Mutating a minibinder against a phage ABA sandwich domain-containing protein

The target was a phage ABA sandwich domain-containing protein.

Target sequence: MNDQQLLELAAKAASMDPPFDKNGVFSAWVGTVEHGHWWDPLNDDGDALRLAVQLDLLIYSYSAEQKCVAKWFAEGFVVEYWHWNQSQGQGAAMRRAIVRAAAEIGKATP

Starting minibinder sequence: MSLEEAAEEARRAAADENLTSDELNRAVRALLDLAPGVELEEFDVEGGSITLTQTDDGGISIMGSSEAPEVLRAALLDVVDFVLEAYRRSQQ

In silico complex, binder last:
């Protein structure tokens, strides 16, 4: 599953309306025309945090084990491992755990 | 270390009554490091109780509904068999 497919499912879980333009390409501007941004929880800490809060995710960071975990009410979990030699490791792993958890919730959303 | 040696170490780890997701991660990363060209993309084990995906940064994403040692063991053994077979095919 590529990043756009993940974001589409995560947006579905977050009830973003509409998550797509008329050509089926995911596009979500958040905020006002002058003071907004494209929704991107894989790369934006604020978007990821708001997504986790909206979905009531439990999030954990275990620096000694080099992992980030997201869990939700239905016994689902995501573990994302990161590595010290990667420049974006820890933060990116947390954002990815959040988005993957949201995408699983989105798959289960009618 | 050879891929076959990493596979044997992974099978030994799978026999550990206390197999954890951390041990699973280490074993799978070692296998993939020794099998260039083999990728895990939503690799489902135990009917979807565990799903493994290799991330763009070379890490592993583990997703599932159970972290019980017997579930992790089955996942590790399935990955070992998959990686060995996929790599051998890529060499032909």
């Amino acid at each position: 599953m590529n990043d756009q497919q993940l974001l589409e499912l995560a947006a579905k879980a977050a009830s973003m309306d509409p998550p797509f333009d008329k050509n089926g390409v995911f596009s979500a501007w958040v905020g006002t025309v002058e003071h907004g941004h494209w929704w991107d929880p894989l790369n934006d800490d604020g978007d990821a945090l708001r997504l986790a809060v909206q979905l009531d995710l439990l999030i954990y960071s275990y620096s000694a084990e080099q992992k980030c975990v997201a869990k939700w009410f239905a016994e689902g979990f995501v573990v994302e491992y990161w590595h010290w030699n990667q420049s974006q490791g820890q933060g990116a792993a947390m954002r990815r755990a959040i988005v993957r958890a949201a995408a699983e919730i989105g798959k289960a959303t009618p | 270390m050879s891929l076959e040696e990493a596979a044997e170490e992974a099978r030994r780890a799978a026999a550990d009554e206390n197999l954890t997701s951390d041990e699973l991660n280490r074993a799978v990363r070692a296998l993939l490091d020794l099998a260039p060209g083999v990728e895990l993309e939503e690799f489902d084990v135990e009917g979807g109780s565990i799903t493994l995906t290799q991330t763009d940064d070379g890490g592993i994403s583990i997703m599932g509904s159970s972290e019980a040692p017997e579930v992790l063991r089955a996942a590790l053994l399935d990955v070992v068999d998959f990686v060995l077979e996929a790599y051998r095919r890529s060499q032909q």

All the structures and binding effects described here were computed, and none was measured.

The first step, N25S/D57S, rendered the binder less sticky toward the target in the prediction, so the starting design remained the incumbent. Binder N25, on the second helix, had rested against target Y81, and binder D57, in a loop, against target Q86. The variant could not be placed reliably on the target, which left both its contacts and the responsible mutation unknown.

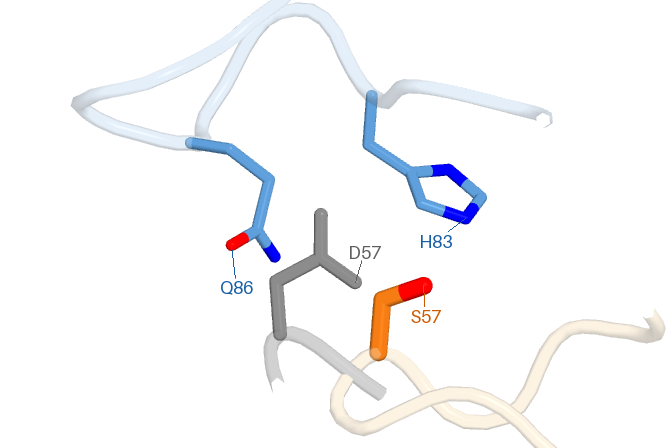
D57S is shown near target H83 and Q86, with the old side chain gray, the new one orange and target residues blue. Only one of the repeated predictions is pictured each time, with dashes for its possible hydrogen bonds; the text counts only contacts that most of the models share.

Introducing D57E alone gave essentially no shift in predicted binding. Where the aspartate had leaned on target Q86, the glutamate, with the same charge and one more methylene, hydrogen-bonded to target S87. The loop seemed to have traded one contact for another of similar worth, and D57 was retained.

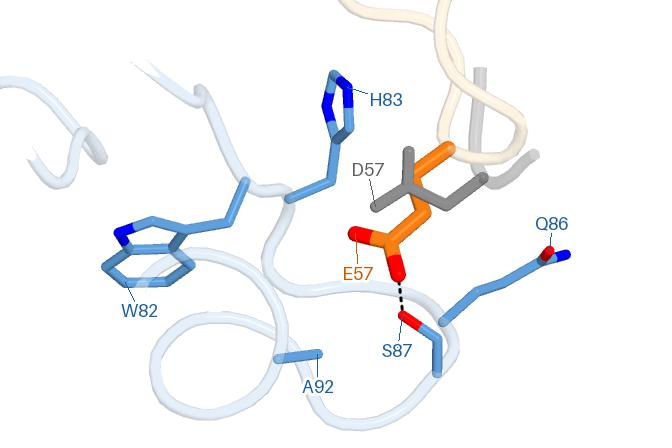
D57E is shown with target W82, H83, Q86, S87 and A92.

The T53V/M63I variant was expected to bind more avidly than the incumbent, and replaced it. On the binder's third strand, M63 had lain against target V78 and E104; isoleucine kept both and added target R100. Binder position 53, on the second strand, only grazed R100 before and after. Elsewhere, binder R29 gained a hydrogen bond to target H83, while binder S21 and D22 lost backbone hydrogen bonds to target Y81. A beta-branched isoleucine suits a strand and may have packed more snugly, but its effect could not be separated from that of the valine.

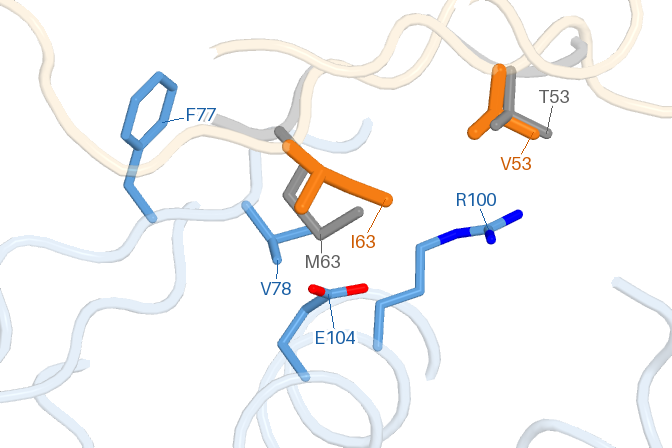
M63I and T53V are shown with target F77, V78, R100 and E104.

N25A/G64S made the binder far stickier in the model, and both mutations were carried forward. Binder A25 kept the asparagine's contact with target Y81, added a backbone hydrogen bond to it, and also touched target V79. On the third strand, S64 preserved the glycine's main-chain pairing with target F77 and now packed against that residue too.

The binder shifted as well. Its S21 picked up a hydrogen bond to target K71 and contact with F77, and its D22 switched hydrogen-bond partners from target Y81 to Y60. The packing of D22 against target K67 and the bond from binder R29 to target H83 were lost. Perhaps the smaller residue let the helix settle while serine steadied the strand, though neither mutation was tried alone.

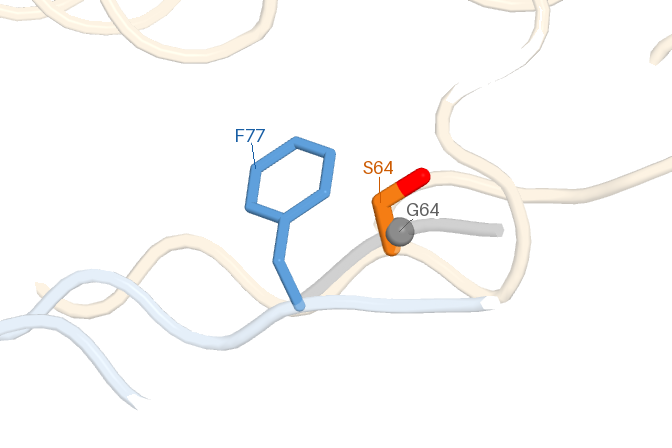
G64S is shown beside target F77.

With A25Q/R29I came a large decline in predicted binding, and the pair was dropped. Binder Q25 hydrogen-bonded to target K67 and Y81 but lacked the alanine's packing against V79 and Y81. One helical turn along, I29 still touched Y81 but could not reproduce the arginine's hydrogen bond to the backbone of target E65. Binder S21 also lost target K71 and F77, and binder D22 lost target Y60. The new polar contacts apparently did not repay these losses.

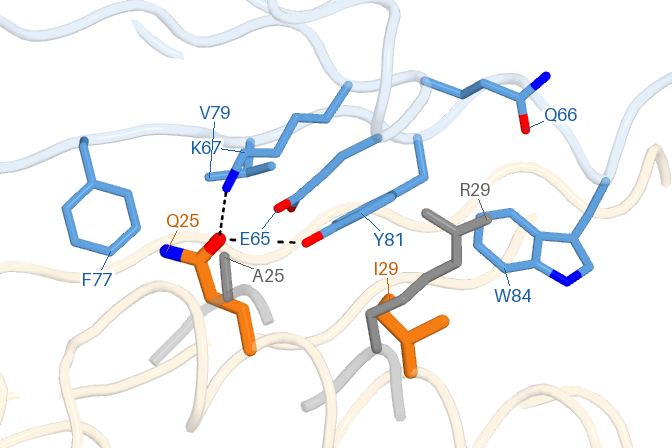
A25Q and R29I are shown with target E65, Q66, K67, F77, V79, Y81 and W84.

The D57N/I62E variant was predicted to bind far less avidly than the incumbent and was set aside. Binder D57 had hydrogen-bonded to target Q86, and I62, in the third strand, had paired its backbone with target V79. No dependable complex emerged for the variant. Putting a carboxylate at a hydrophobic position in the pairing strand is plausibly costly, although the loop mutation may have contributed.

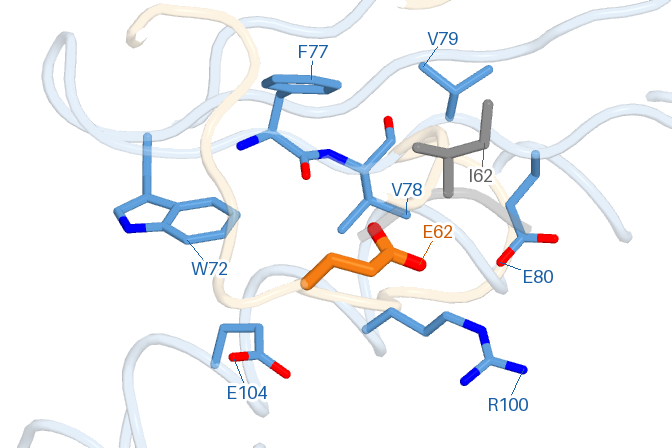
I62E, overlaid on the earlier design's pose, is shown with target W72, F77, V78, V79, E80, R100 and E104.

S21Y/S64A left the binder much less sticky by computation, so both serines stayed. On the second helix, Y21 still met target F77 but lost the serine's hydrogen bond to target K71. Binder A64 kept both the backbone pairing and the packing with F77, so its own contacts explained nothing. The binder moved, its D22 returning from target Y60 to Y81 and its A25 losing target V79 and the backbone bond to Y81. Much of the arrangement acquired with N25A/G64S was thus undone.

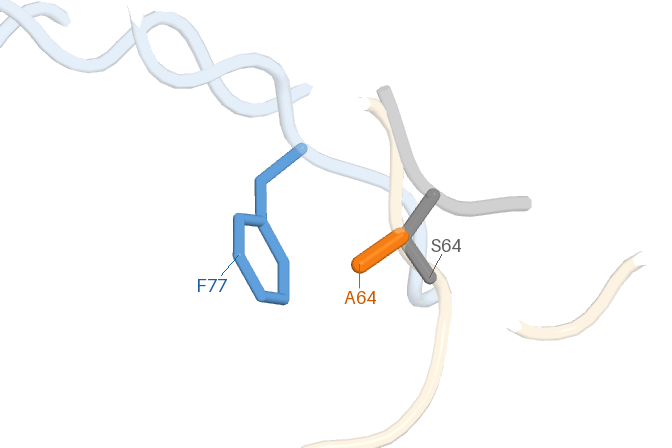
S64A is shown beside target F77.

Introducing R29Y brought a decline in modelled binding, and the arginine was kept. Tyrosine lay against target Y81 as arginine had, but made no hydrogen bond to the backbone of target E65. Binder S21 lost its bond to target K71, and binder A25 lost target V79 and its backbone bond to Y81. As a single mutation, this suggested that packing was only part of the arginine's job, and that its long reach and polar tip helped hold the helix in place.

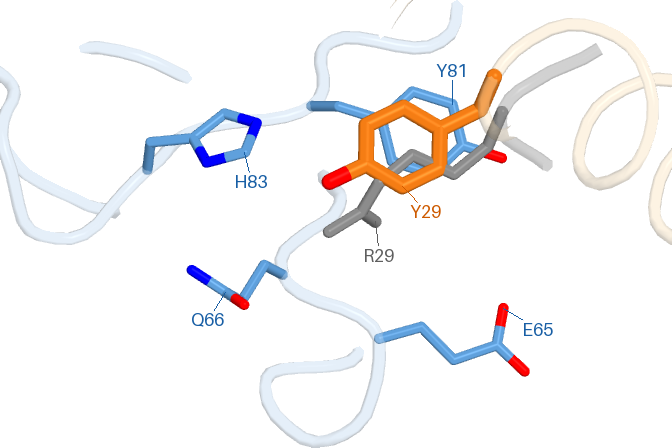
R29Y is shown with target E65, Q66, Y81 and H83.

The R26Y/I63H variant was expected to bind much less avidly than the incumbent and went no further. Binder R26, on the second helix, had formed a salt bridge with target E65, despite sitting near the like charge of target K67, and binder I63 had nestled against target V78, R100 and E104. The variant's placement was too uncertain to read. Losing the positive charge or putting a polar ring at the aliphatic site could each have hurt.

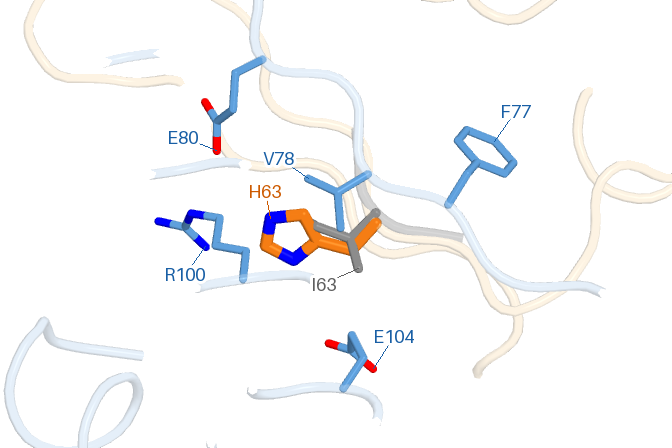
I63H is shown with target F77, V78, E80, R100 and E104.

In the prediction, A25M/E67W rendered the binder far less sticky, and the incumbent stood. Binder E67, in the loop after the third strand, had made a salt bridge with target K71, packed against K71 and F77, and paired its backbone with target E75. Tryptophan kept only F77. Binder M25 also touched F77, in place of the alanine's contacts with target V79 and Y81. Although binder I62 gained contact with Y81, S21 lost target K71 and F77, and D22 lost target Y60. Extra hydrophobic bulk seemed a poor substitute for these specific interactions.

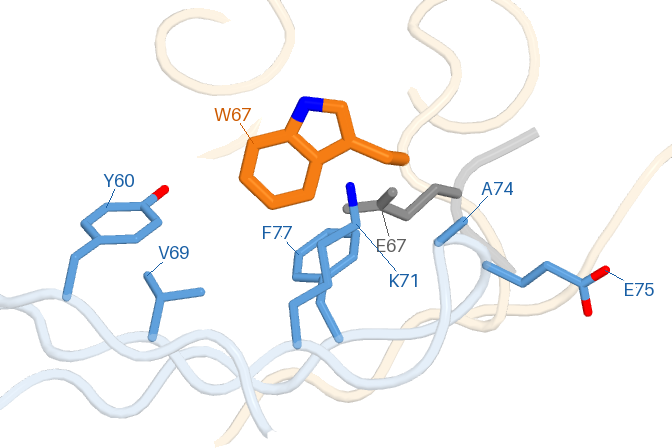
E67W is shown with target Y60, V69, K71, A74, E75 and F77.

Putting in A25E/E67Q produced a steep fall in predicted binding, and neither was adopted. Binder E25 retained only the packing against target Y81. Binder Q67, close to glutamate in shape but uncharged, touched target F77 while losing K71 and E75. A main-chain hydrogen bond between binder I60 and target Y81 also disappeared. This fitted a need for a small residue at 25, an acid at 67, or both.

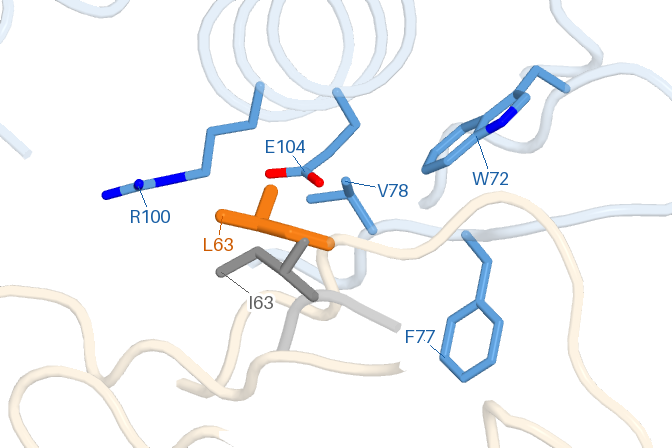
I63L, overlaid on the earlier design's pose, is shown with target W72, F77, V78, R100 and E104.



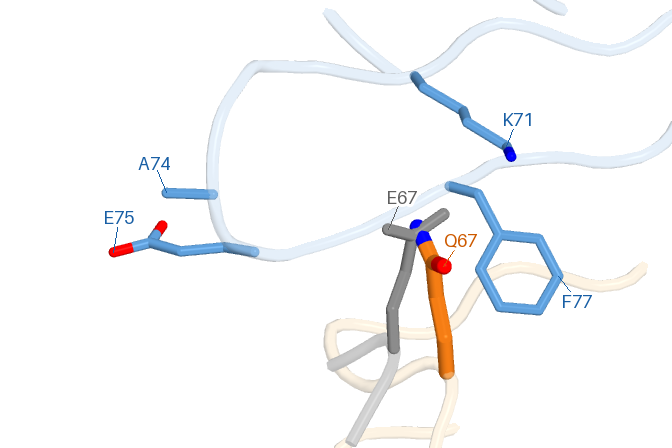
E67Q is shown with target K71, A74, E75 and F77.

The I63L/S66F variant, tried just before A25E/E67Q on the same incumbent, was predicted to bind far less avidly and was discarded. Binder I63 had packed against target V78, R100 and E104, while loop residue S66 had only brushed target E75, G76 and F77. With no trustworthy complex, the loss of beta-branching and crowding by the new ring both remained possible causes.

S21V/S61A made the binder less sticky in the model and was not kept. Binder V21 touched target F77 but had no hydroxyl for target K71. On the third strand, A61 packed against target E80 and R100 but lost the serine's hydrogen bond to E80. The binder shifted, bringing its D22 away from target Y60 and near the like charge of target E65, and its A25 off target V79. Either hydroxyl may have helped set its position.

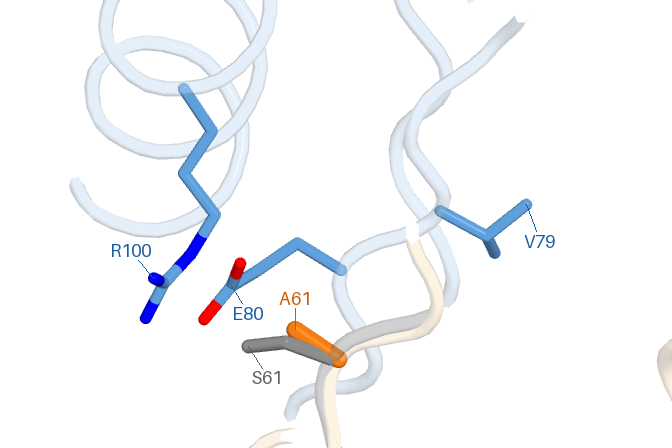
S61A is shown with target V79, E80 and R100.

Introducing S64W gave a large drop in computed binding, so the serine stayed. Binder S64 had sat against target F77 while pairing with its backbone, and the tryptophan variant had no reliable placement. The simplest inference was that an indole could not fit where the two strands ran so close together.

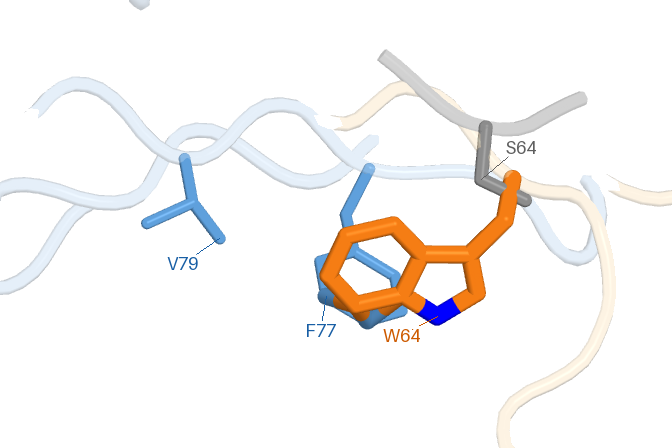
S64W is shown with target F77 and V79.

The L24F variant was predicted to bind more avidly than the incumbent and took its place. Binder L24, on the second helix, had made no consistent target contact, and phenylalanine only just reached target F77. Binder R29 also gained a hydrogen bond to target Q66. So light a touch hardly explained the result; the ring may instead have adjusted how the helix sat within the binder.

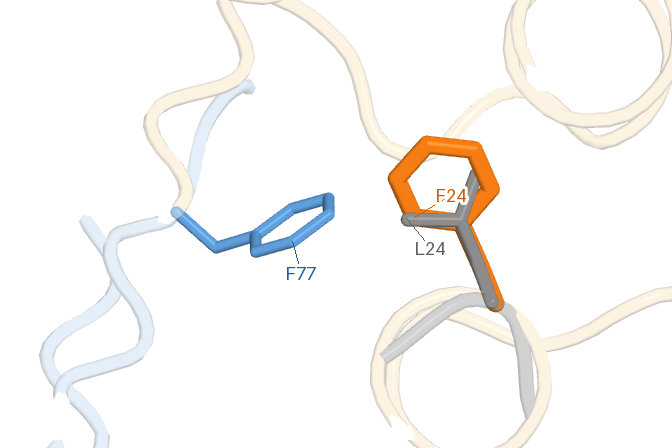
L24F is shown beside target F77.

D22E left the binder about as sticky as before in the prediction, and the aspartate was retained. Both acids hydrogen-bonded to target Y60, but the longer one moved its salt bridge from target K67 to K71, and binder R29 lost its bond to target Q66. Either lysine appeared to be an acceptable partner.

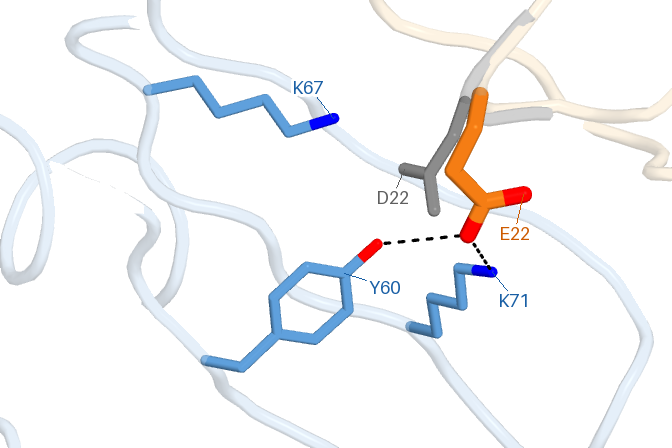
D22E is shown with target Y60, K67 and K71.

The best design overall carried L24F/N25A/T53V/M63I/G64S and was predicted to bind far better than the start, with a confidently modelled interface.

Final sequence: MSLEEAAEEARRAAADENLTSDEFARAVRALLDLAPGVELEEFDVEGGSITLVQTDDGGISIISSSEAPEVLRAALLDVVDFVLEAYRRSQQ

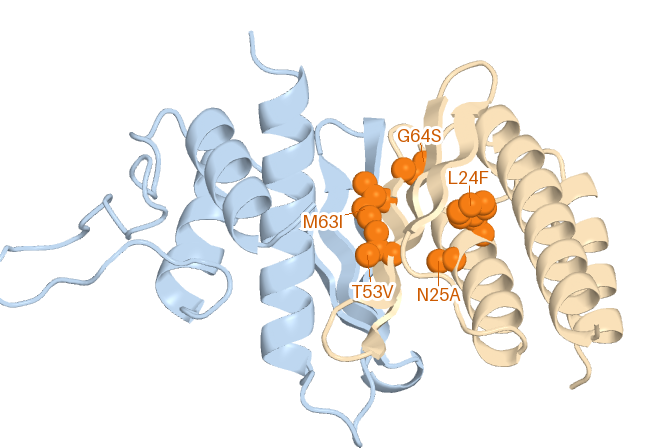
The whole final complex is shown with the target pale blue, the binder pale orange and the side chains that differ from the start as orange spheres.

The predictions favored a binder whose third strand paired with the target's, through the backbones of binder I60, I62 and S64 and target Y81, V79 and F77. Along that strand they favored a hydroxyl at 61 for target E80 and R100, a hydrophobic residue at 62, isoleucine at 63 against target V78, R100 and E104, and a small residue at 64. Beyond it, an acid at binder 67 engaged target K71, and binder L72 helped cover F77.

On the binder's second helix, they favored serine at 21 for target K71, either acid at 22 for target Y60 and a lysine, phenylalanine at 24, alanine at 25 against target V79 and Y81, and arginines at 26 and 29 facing target E65 and Q66. The clearest things to avoid were tryptophan at 64 and tyrosine at 29, each tested alone. Paired mutations also argued, less directly, against long side chains at 25, a charge at 62, and removing the polar groups at 21, 26, 61 and 67.